Side-chain replacements in a minibinder against a bacterial carboxymuconolactone decarboxylase-like protein

The target is a bacterial carboxymuconolactone decarboxylase-like domain-containing protein, possibly a single domain of it, with the sequence MQPGAPAGDTPPPQPPWLSVIEHRDPQFADSYLAMRERILKDGAIPAKYKLLIGMVTDAIAAHPDGVRTLADNARAAGATEPEVTEAVEVGYLYGGTAALVMGANAFGG

The starting design is a minibinder of 75 residues, with the sequence SSKKYKRLQKKIKKLLKKLRKLKKKLKGDPEIAFAISLTIRHLQNAQRLPEKNVDLIEIQVNDGEEFIAEVEAAQ

A model of the two together, with the target as the first chain:
Amino acid sequence: MQPGAPAGDTPPPQPPWLSVIEHRDPQFADSYLAMRERILKDGAIPAKYKLLIGMVTDAIAAHPDGVRTLADNARAAGATEPEVTEAVEVGYLYGGTAALVMGANAFGG
Amino acid sequence: SSKKYKRLQKKIKKLLKKLRKLKKKLKGDPEIAFAISLTIRHLQNAQRLPEKNVDLIEIQVNDGEEFIAEVEAAQ
């Protein structure tokens, strides 16, 4: 069975601003994507947990689409439902009830 | 909604001032001081949210008011 694809059937989705910049300066876009890969790959922190860190920052910043996308990407990288749940709870502790409301976007739907 | 957003931002400023005073008064109780610090952080996070998130801002303001009421009642 195929593993779940990230959003889209091509390379992971990139922010719309990067696509705009890529058309004007593709070398900059290449450098950004290489740095992004270096930051997000498995290292001292497994990639799945780096993605959960990003999810929590989006919950605190009230970016519900980012919460959903990063939670799903973390799952695709091996994060379990208890791990996603605990990350949302950490977001609640530091970000308050608003961050919990946003963090709920990691589930369901 | 612009009116509600401005009112809530004004409330946040008042609540933060009150919380900072409470933190000074209660710094001898580390558990309460930590809870006050988190509440300050939650309100600062709400303060940075844009007007389109006014419902989230309201949630944080209501939580902050309830927290202060609970702390003051325990004094």

The site on the target comprises Ala59 to Ala62, Tyr92 to Ala98, Val101 and Met102. It is largely helical, with Ala62 and Gly96 in loops. The binder initially meets it through Leu38 and His42 on its second helix, and Leu56, Ile59, Gln60 and Asp63 on its third. All structures and binding effects described here are computational predictions, and none was measured. Each round alters the parent, meaning the best design so far, and is judged against it.

The first round combines Leu38Ile, His42Asn, Leu56Val and Asp63Thr, and the variant is predicted to bind far less tightly than the parent. In the parent, Leu38 rests on the target's Leu93 and Tyr94, while His42 lies over Gly95 and Gly96 and hydrogen-bonds to the backbone of Leu93 and Gly96. Leu56 covers the target's Ala98, Val101 and Met102, and Asp63 hydrogen-bonds to Thr97. The replacements preserve broad chemical character but alter reach or branching. The variant cannot be placed reliably on the target, and no single replacement can be blamed.

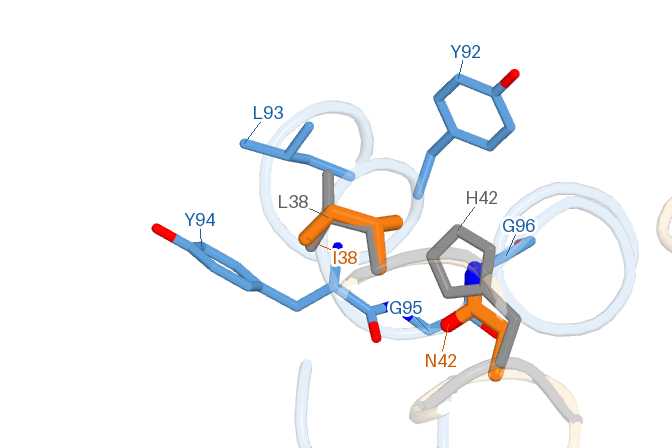
His42Asn and Leu38Ile, with the variant laid onto the parent's pose by target Tyr92 to Gly96; old side chains are gray, new ones orange and target residues blue. In every panel, a dashed line is a polar contact in that particular model; the discussion ignores those that don't recur across predictions.

Carrying Ile59Val, on the third helix, the binder is impaired in predicted binding. Valine still packs against the target's Thr97, but the neighbouring binder residue Gln60 no longer packs on Gly96 and Ala98. The extra carbon of isoleucine may help seat this part of the helix.

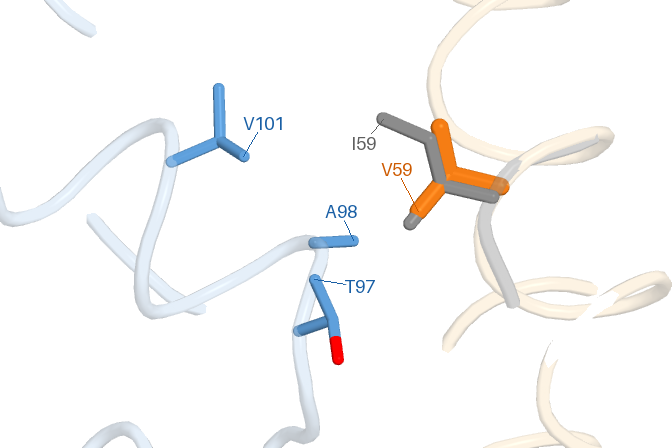
Ile59Val beside target Thr97, Ala98 and Val101.

With Gln60Asn, modelled engagement of the target intensifies, and the variant becomes the parent. Glutamine packs on the target's Gly96 and Ala98 and hydrogen-bonds to the backbone of Thr97 and Ala98. Asparagine gives up that packing, keeps those bonds and also bonds to the Gly95 backbone. An amide can both donate and accept hydrogen bonds, which suits exposed backbone, and the shorter side chain may hold it in place with less loss of flexibility.

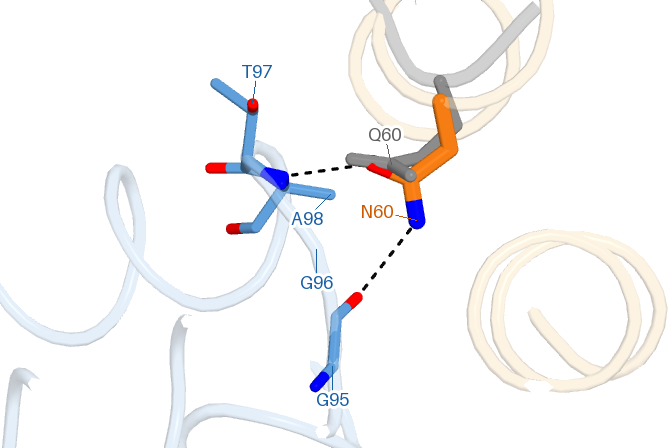
Gln60Asn beside target Gly95 to Ala98.

The Asp63Ser variant is expected to bind less tightly than the parent. From the third helix, aspartate hydrogen-bonds to the target's Thr97, whereas serine only grazes it. Serine is polar too, but probably lacks the reach to substitute for the carboxylate.

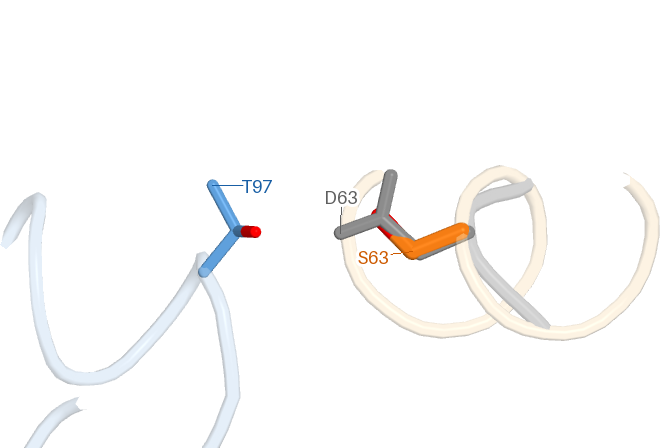
Asp63Ser beside target Thr97.

Leu49Tyr, in the loop between the second and third helices, improves the computed binding and is carried forward. Leucine makes only glancing contact with the target's Ile60, Ala61 and Ala62. Tyrosine packs against Ala61, Ala62 and Ala98 and hydrogen-bonds to the backbone of Ile60. Small alanine side chains plausibly leave room for a flat ring, whose hydroxyl can then find a backbone partner.

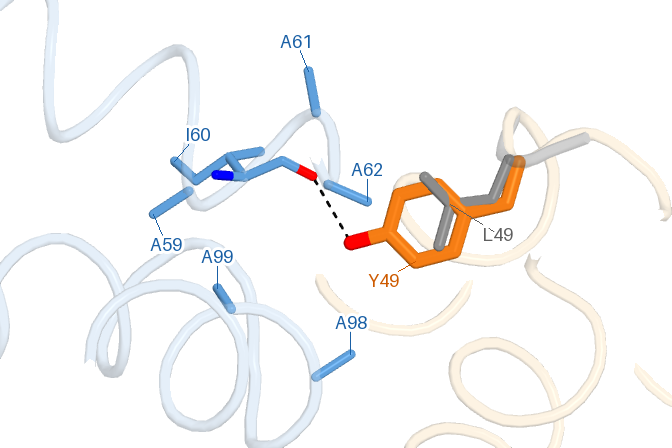
Leu49Tyr beside target Ala59 to Ala62, Ala98 and Ala99.

Predicted engagement persists essentially unchanged with Val54Ile, and the parent is retained. Neither residue makes lasting contact with the target from this position on the third helix, so the added carbon has little to act on.

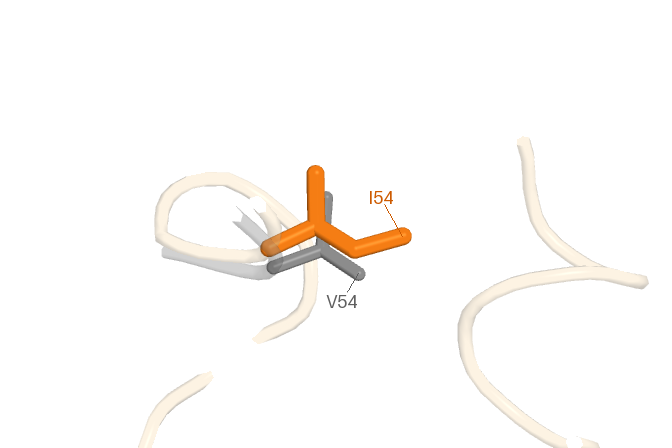
Val54Ile, with no target residue near enough to be drawn.

The next round brings together His42Lys, Arg48Lys, Tyr49Leu and Asn60Gln, giving a variant predicted to bind far less tightly, with no dependable pose. Binder Arg48 has no stable target contact, but the other three positions all hydrogen-bond to the target's backbone in the parent. Lysine replaces the histidine ring at Leu93 to Gly96 with a flexible, charged chain, and the other two replacements undo the earlier gains. Their separate shares of the loss cannot be determined here.

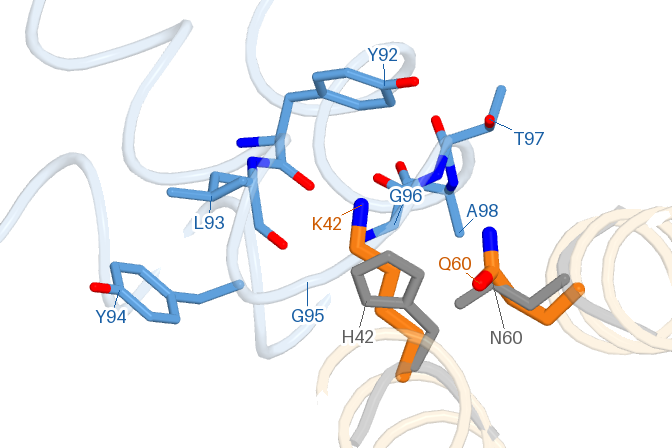
His42Lys and Asn60Gln, with the variant laid onto the parent's pose by target Tyr92 to Ala98.

Carrying Asn60Leu alone, the binder is severely impaired in modelled binding and again has no reliable placement. Leucine is close to asparagine in size and shape, but its side chain cannot hydrogen-bond to the backbone of the target's Gly95, Thr97 and Ala98. Covering those polar groups without offering them partners is the likely cost.

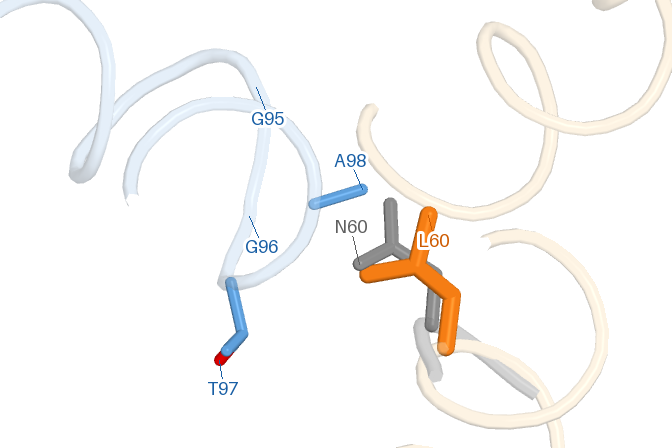
Asn60Leu, with the variant laid onto the parent's pose by target Gly95 to Ala98.

With Tyr49Asn, computed engagement wanes sharply. The loop loses its bond to the target's Ile60 and its packing on the alanines, keeping only a faint contact with Ala62. Hydrogen-bonding ability seems of little use here without the length and surface of the ring.

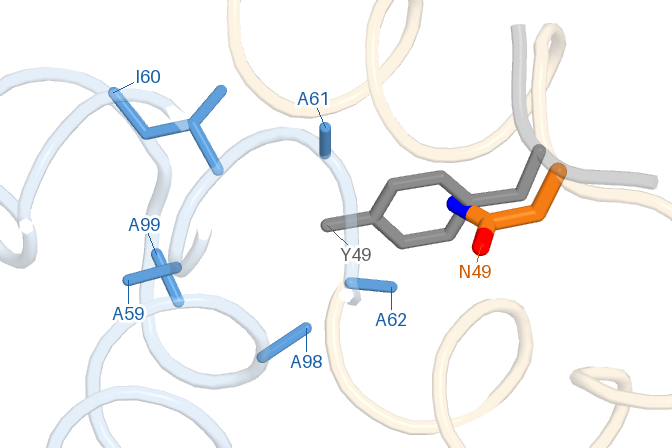
Tyr49Asn beside target Ala59 to Ala62, Ala98 and Ala99.

The Tyr49Trp variant is likewise predicted to bind far less tightly than the parent. Tryptophan retains the bond to the target's Ile60 backbone and the packing on Ala98, but leaves Ala61 and Ala62. Elsewhere, binder Ile59 gains contact with Ala98, and binder Asn45 loses its bond to the Gly95 backbone. The larger ring system may fit poorly and shift its surroundings, so the Ile60 bond alone appears insufficient.

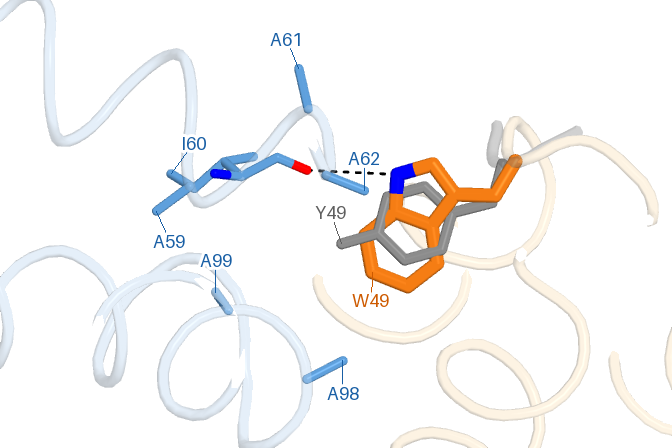
Tyr49Trp beside target Ala59 to Ala62, Ala98 and Ala99.

With Ser1Met, Gln44Glu, Tyr49Phe and Asn53Lys together, the binder is impaired in predicted binding. Binder positions 1 and 44 have no persistent target contact before or after. In the loop, Lys53 packs on the target's Ala62 and bonds to its backbone, where asparagine merely brushed it. Phenylalanine, lacking the hydroxyl, loses the Ile60 bond and packs only on Ala62. This is consistent with a role for the tyrosine hydroxyl, although the round does not isolate it.

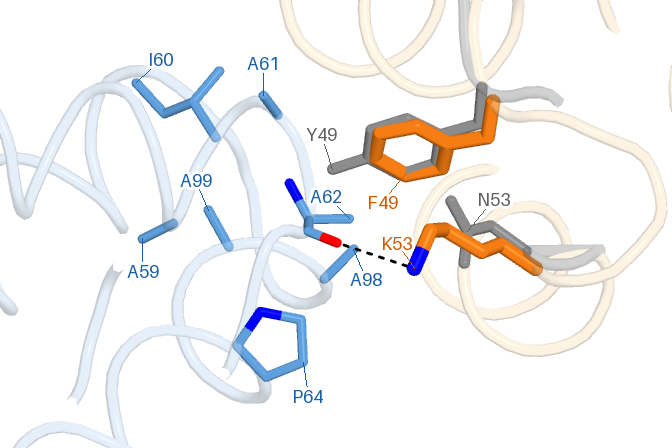
Tyr49Phe and Asn53Lys beside target Ala59 to Ala62, Pro64, Ala98 and Ala99.

Modelled engagement stays about the same with Arg20Lys, which is not adopted. The replacement preserves a positive charge on the first helix, where neither side chain has a regular partner on the target.

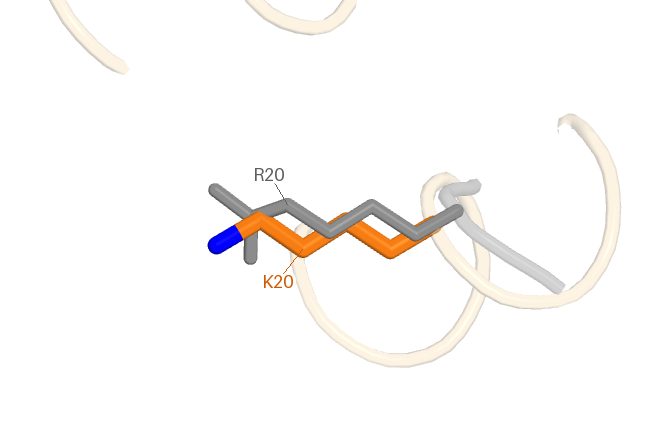
Arg20Lys, with no target residue within drawing range.

The Arg41Asn variant is expected to bind about as tightly as the parent, which stays in place. Arginine, on the second helix, packs against the target's Tyr94, and the shorter asparagine scarcely reaches it. Neither this packing nor the positive charge appears to contribute much.

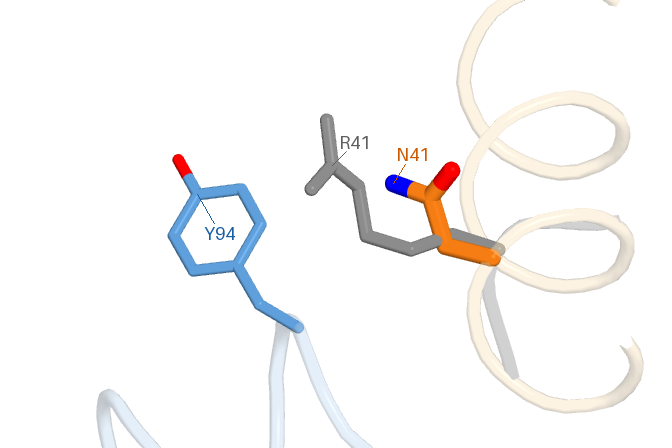
Arg41Asn beside target Tyr94.

Carrying Asn45Thr, also on the second helix, the binder is nearly unchanged in computed binding, and the replacement is not kept. Asparagine hydrogen-bonds to the backbone of the target's Ile60 and Gly95, while threonine only skims them, and binder Tyr49 loses its packing on Ala98. These bonds may do little more than repay the cost of taking the amide out of water.

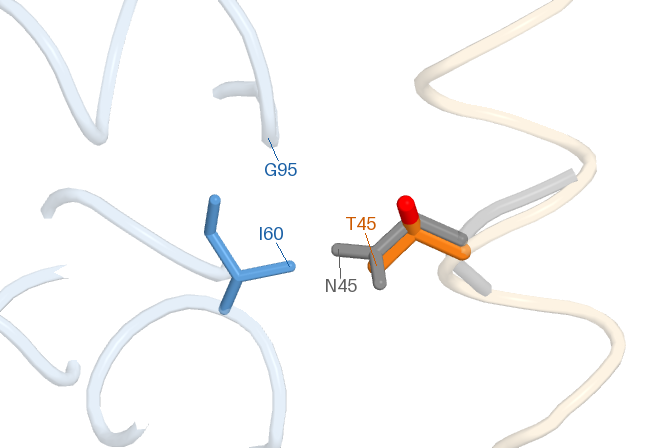
Asn45Thr beside target Ile60 and Gly95.

With Arg41Glu, Asn45Val, Val54Ile and Gly64Ala together, predicted engagement intensifies, and all four pass into the new parent. Glutamate retains only slight contact with the target's Tyr94. Valine trades the backbone bonds of Asn45 for hydrophobic packing on the target's Ile60. Binder positions 54 and 64 have no sustained target contact, though alanine generally stabilises a helix better than glycine. The new packing and a firmer third helix are both plausible contributors, but neither is isolated, and Val54Ile was about neutral on its own.

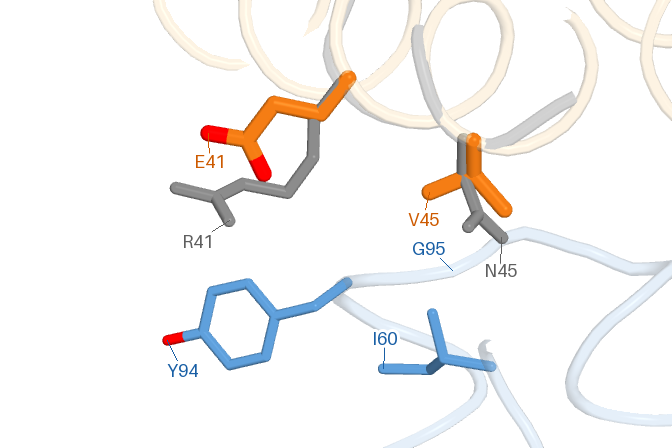
Asn45Val and Arg41Glu beside target Ile60, Tyr94 and Gly95.

On this new parent, the Asn60Gln variant is predicted to bind less tightly. Here both amides bond to the backbone of the target's Gly95, Thr97 and Ala98 and both pack on Ala98, so the contacts do not explain the difference. The result agrees with the earlier preference for asparagine, and suggests that the Gly95 bond is not the whole reason for it.

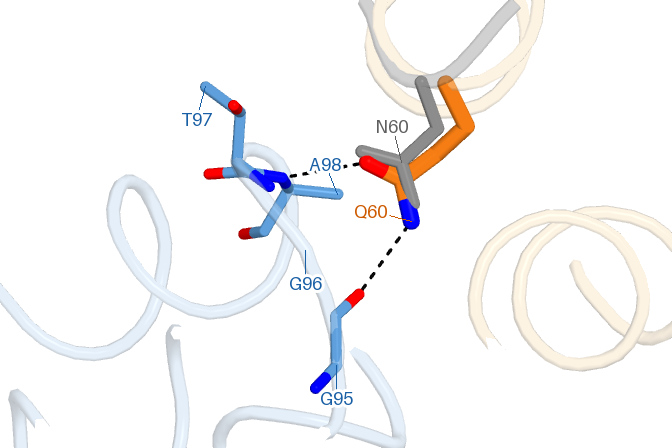
Asn60Gln beside target Gly95 to Ala98.

Carrying Leu56Asp, the binder is greatly impaired in modelled binding. Leucine on the third helix fits against the nonpolar patch formed by the target's Ala98, Val101 and Met102. Aspartate makes only marginal contact with Ala62, Ala98 and Met102. The variant probably suffers both from lost hydrophobic packing and from placing a charge against a surface that cannot compensate for it.

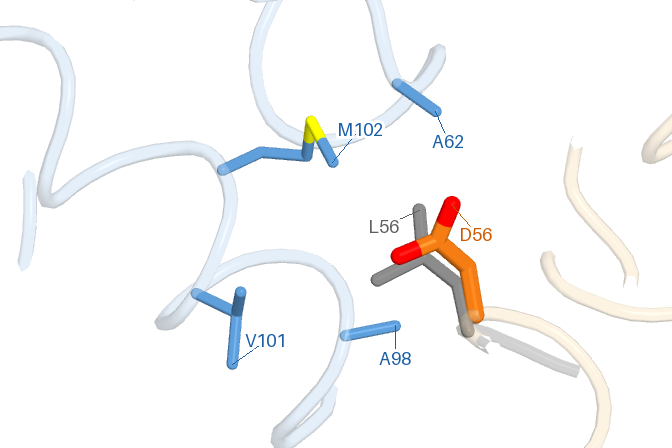
Leu56Asp beside target Ala62, Ala98, Val101 and Met102.

With Leu38Val, computed engagement wanes. Leucine on the second helix packs against the target's Tyr94, whereas valine loses that contact and only just meets Leu93. Valine is also hydrophobic, but is apparently too short to reach the ring.

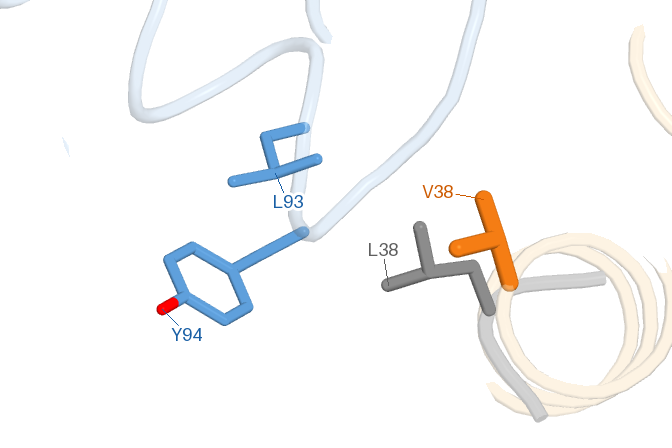
Leu38Val beside target Leu93 and Tyr94.

The best design overall carries Arg41Glu, Asn45Val, Leu49Tyr, Val54Ile, Gln60Asn and Gly64Ala. It is predicted to bind far better than the starting design, and its interface is modelled with confidence. Its sequence is SSKKYKRLQKKIKKLLKKLRKLKKKLKGDPEIAFAISLTIEHLQVAQRYPEKNIDLIEINVNDAEEFIAEVEAAQ

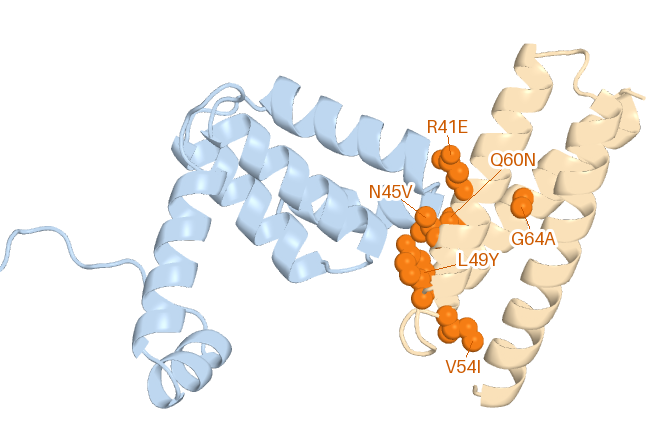
The final complex, with the target pale blue, the binder pale orange and side chains that differ from the start shown as orange spheres.

For this target, the predictions favor a binder that pairs with exposed backbone and surrounds those bonds with well-fitted nonpolar contacts. Binder position 60 is best served by the short amide of asparagine, facing the target's Gly95, Thr97 and Ala98. Position 49 calls for tyrosine, which lies on the target's Ala61 and Ala62 and bonds to its Ile60 backbone. Binder Asp63 and Ile59 hold the target's Thr97 by hydrogen bonding and packing respectively, while leucines at 56 and 38 cover the Ala98, Val101 and Met102 patch and Tyr94. Binder His42, bonded to the backbone of the target's Leu93 and Gly96, and Val45, against its Ile60, complete the interface, although neither is tested in isolation.

The predictions disfavor a charge like that of aspartate at binder position 56, a nonpolar or longer side chain at 60, a much smaller or bulkier residue at 49, and shortening at 38, 59 or 63. Binder positions 20, 41, 45 and 54 appear tolerant of the single replacements tried.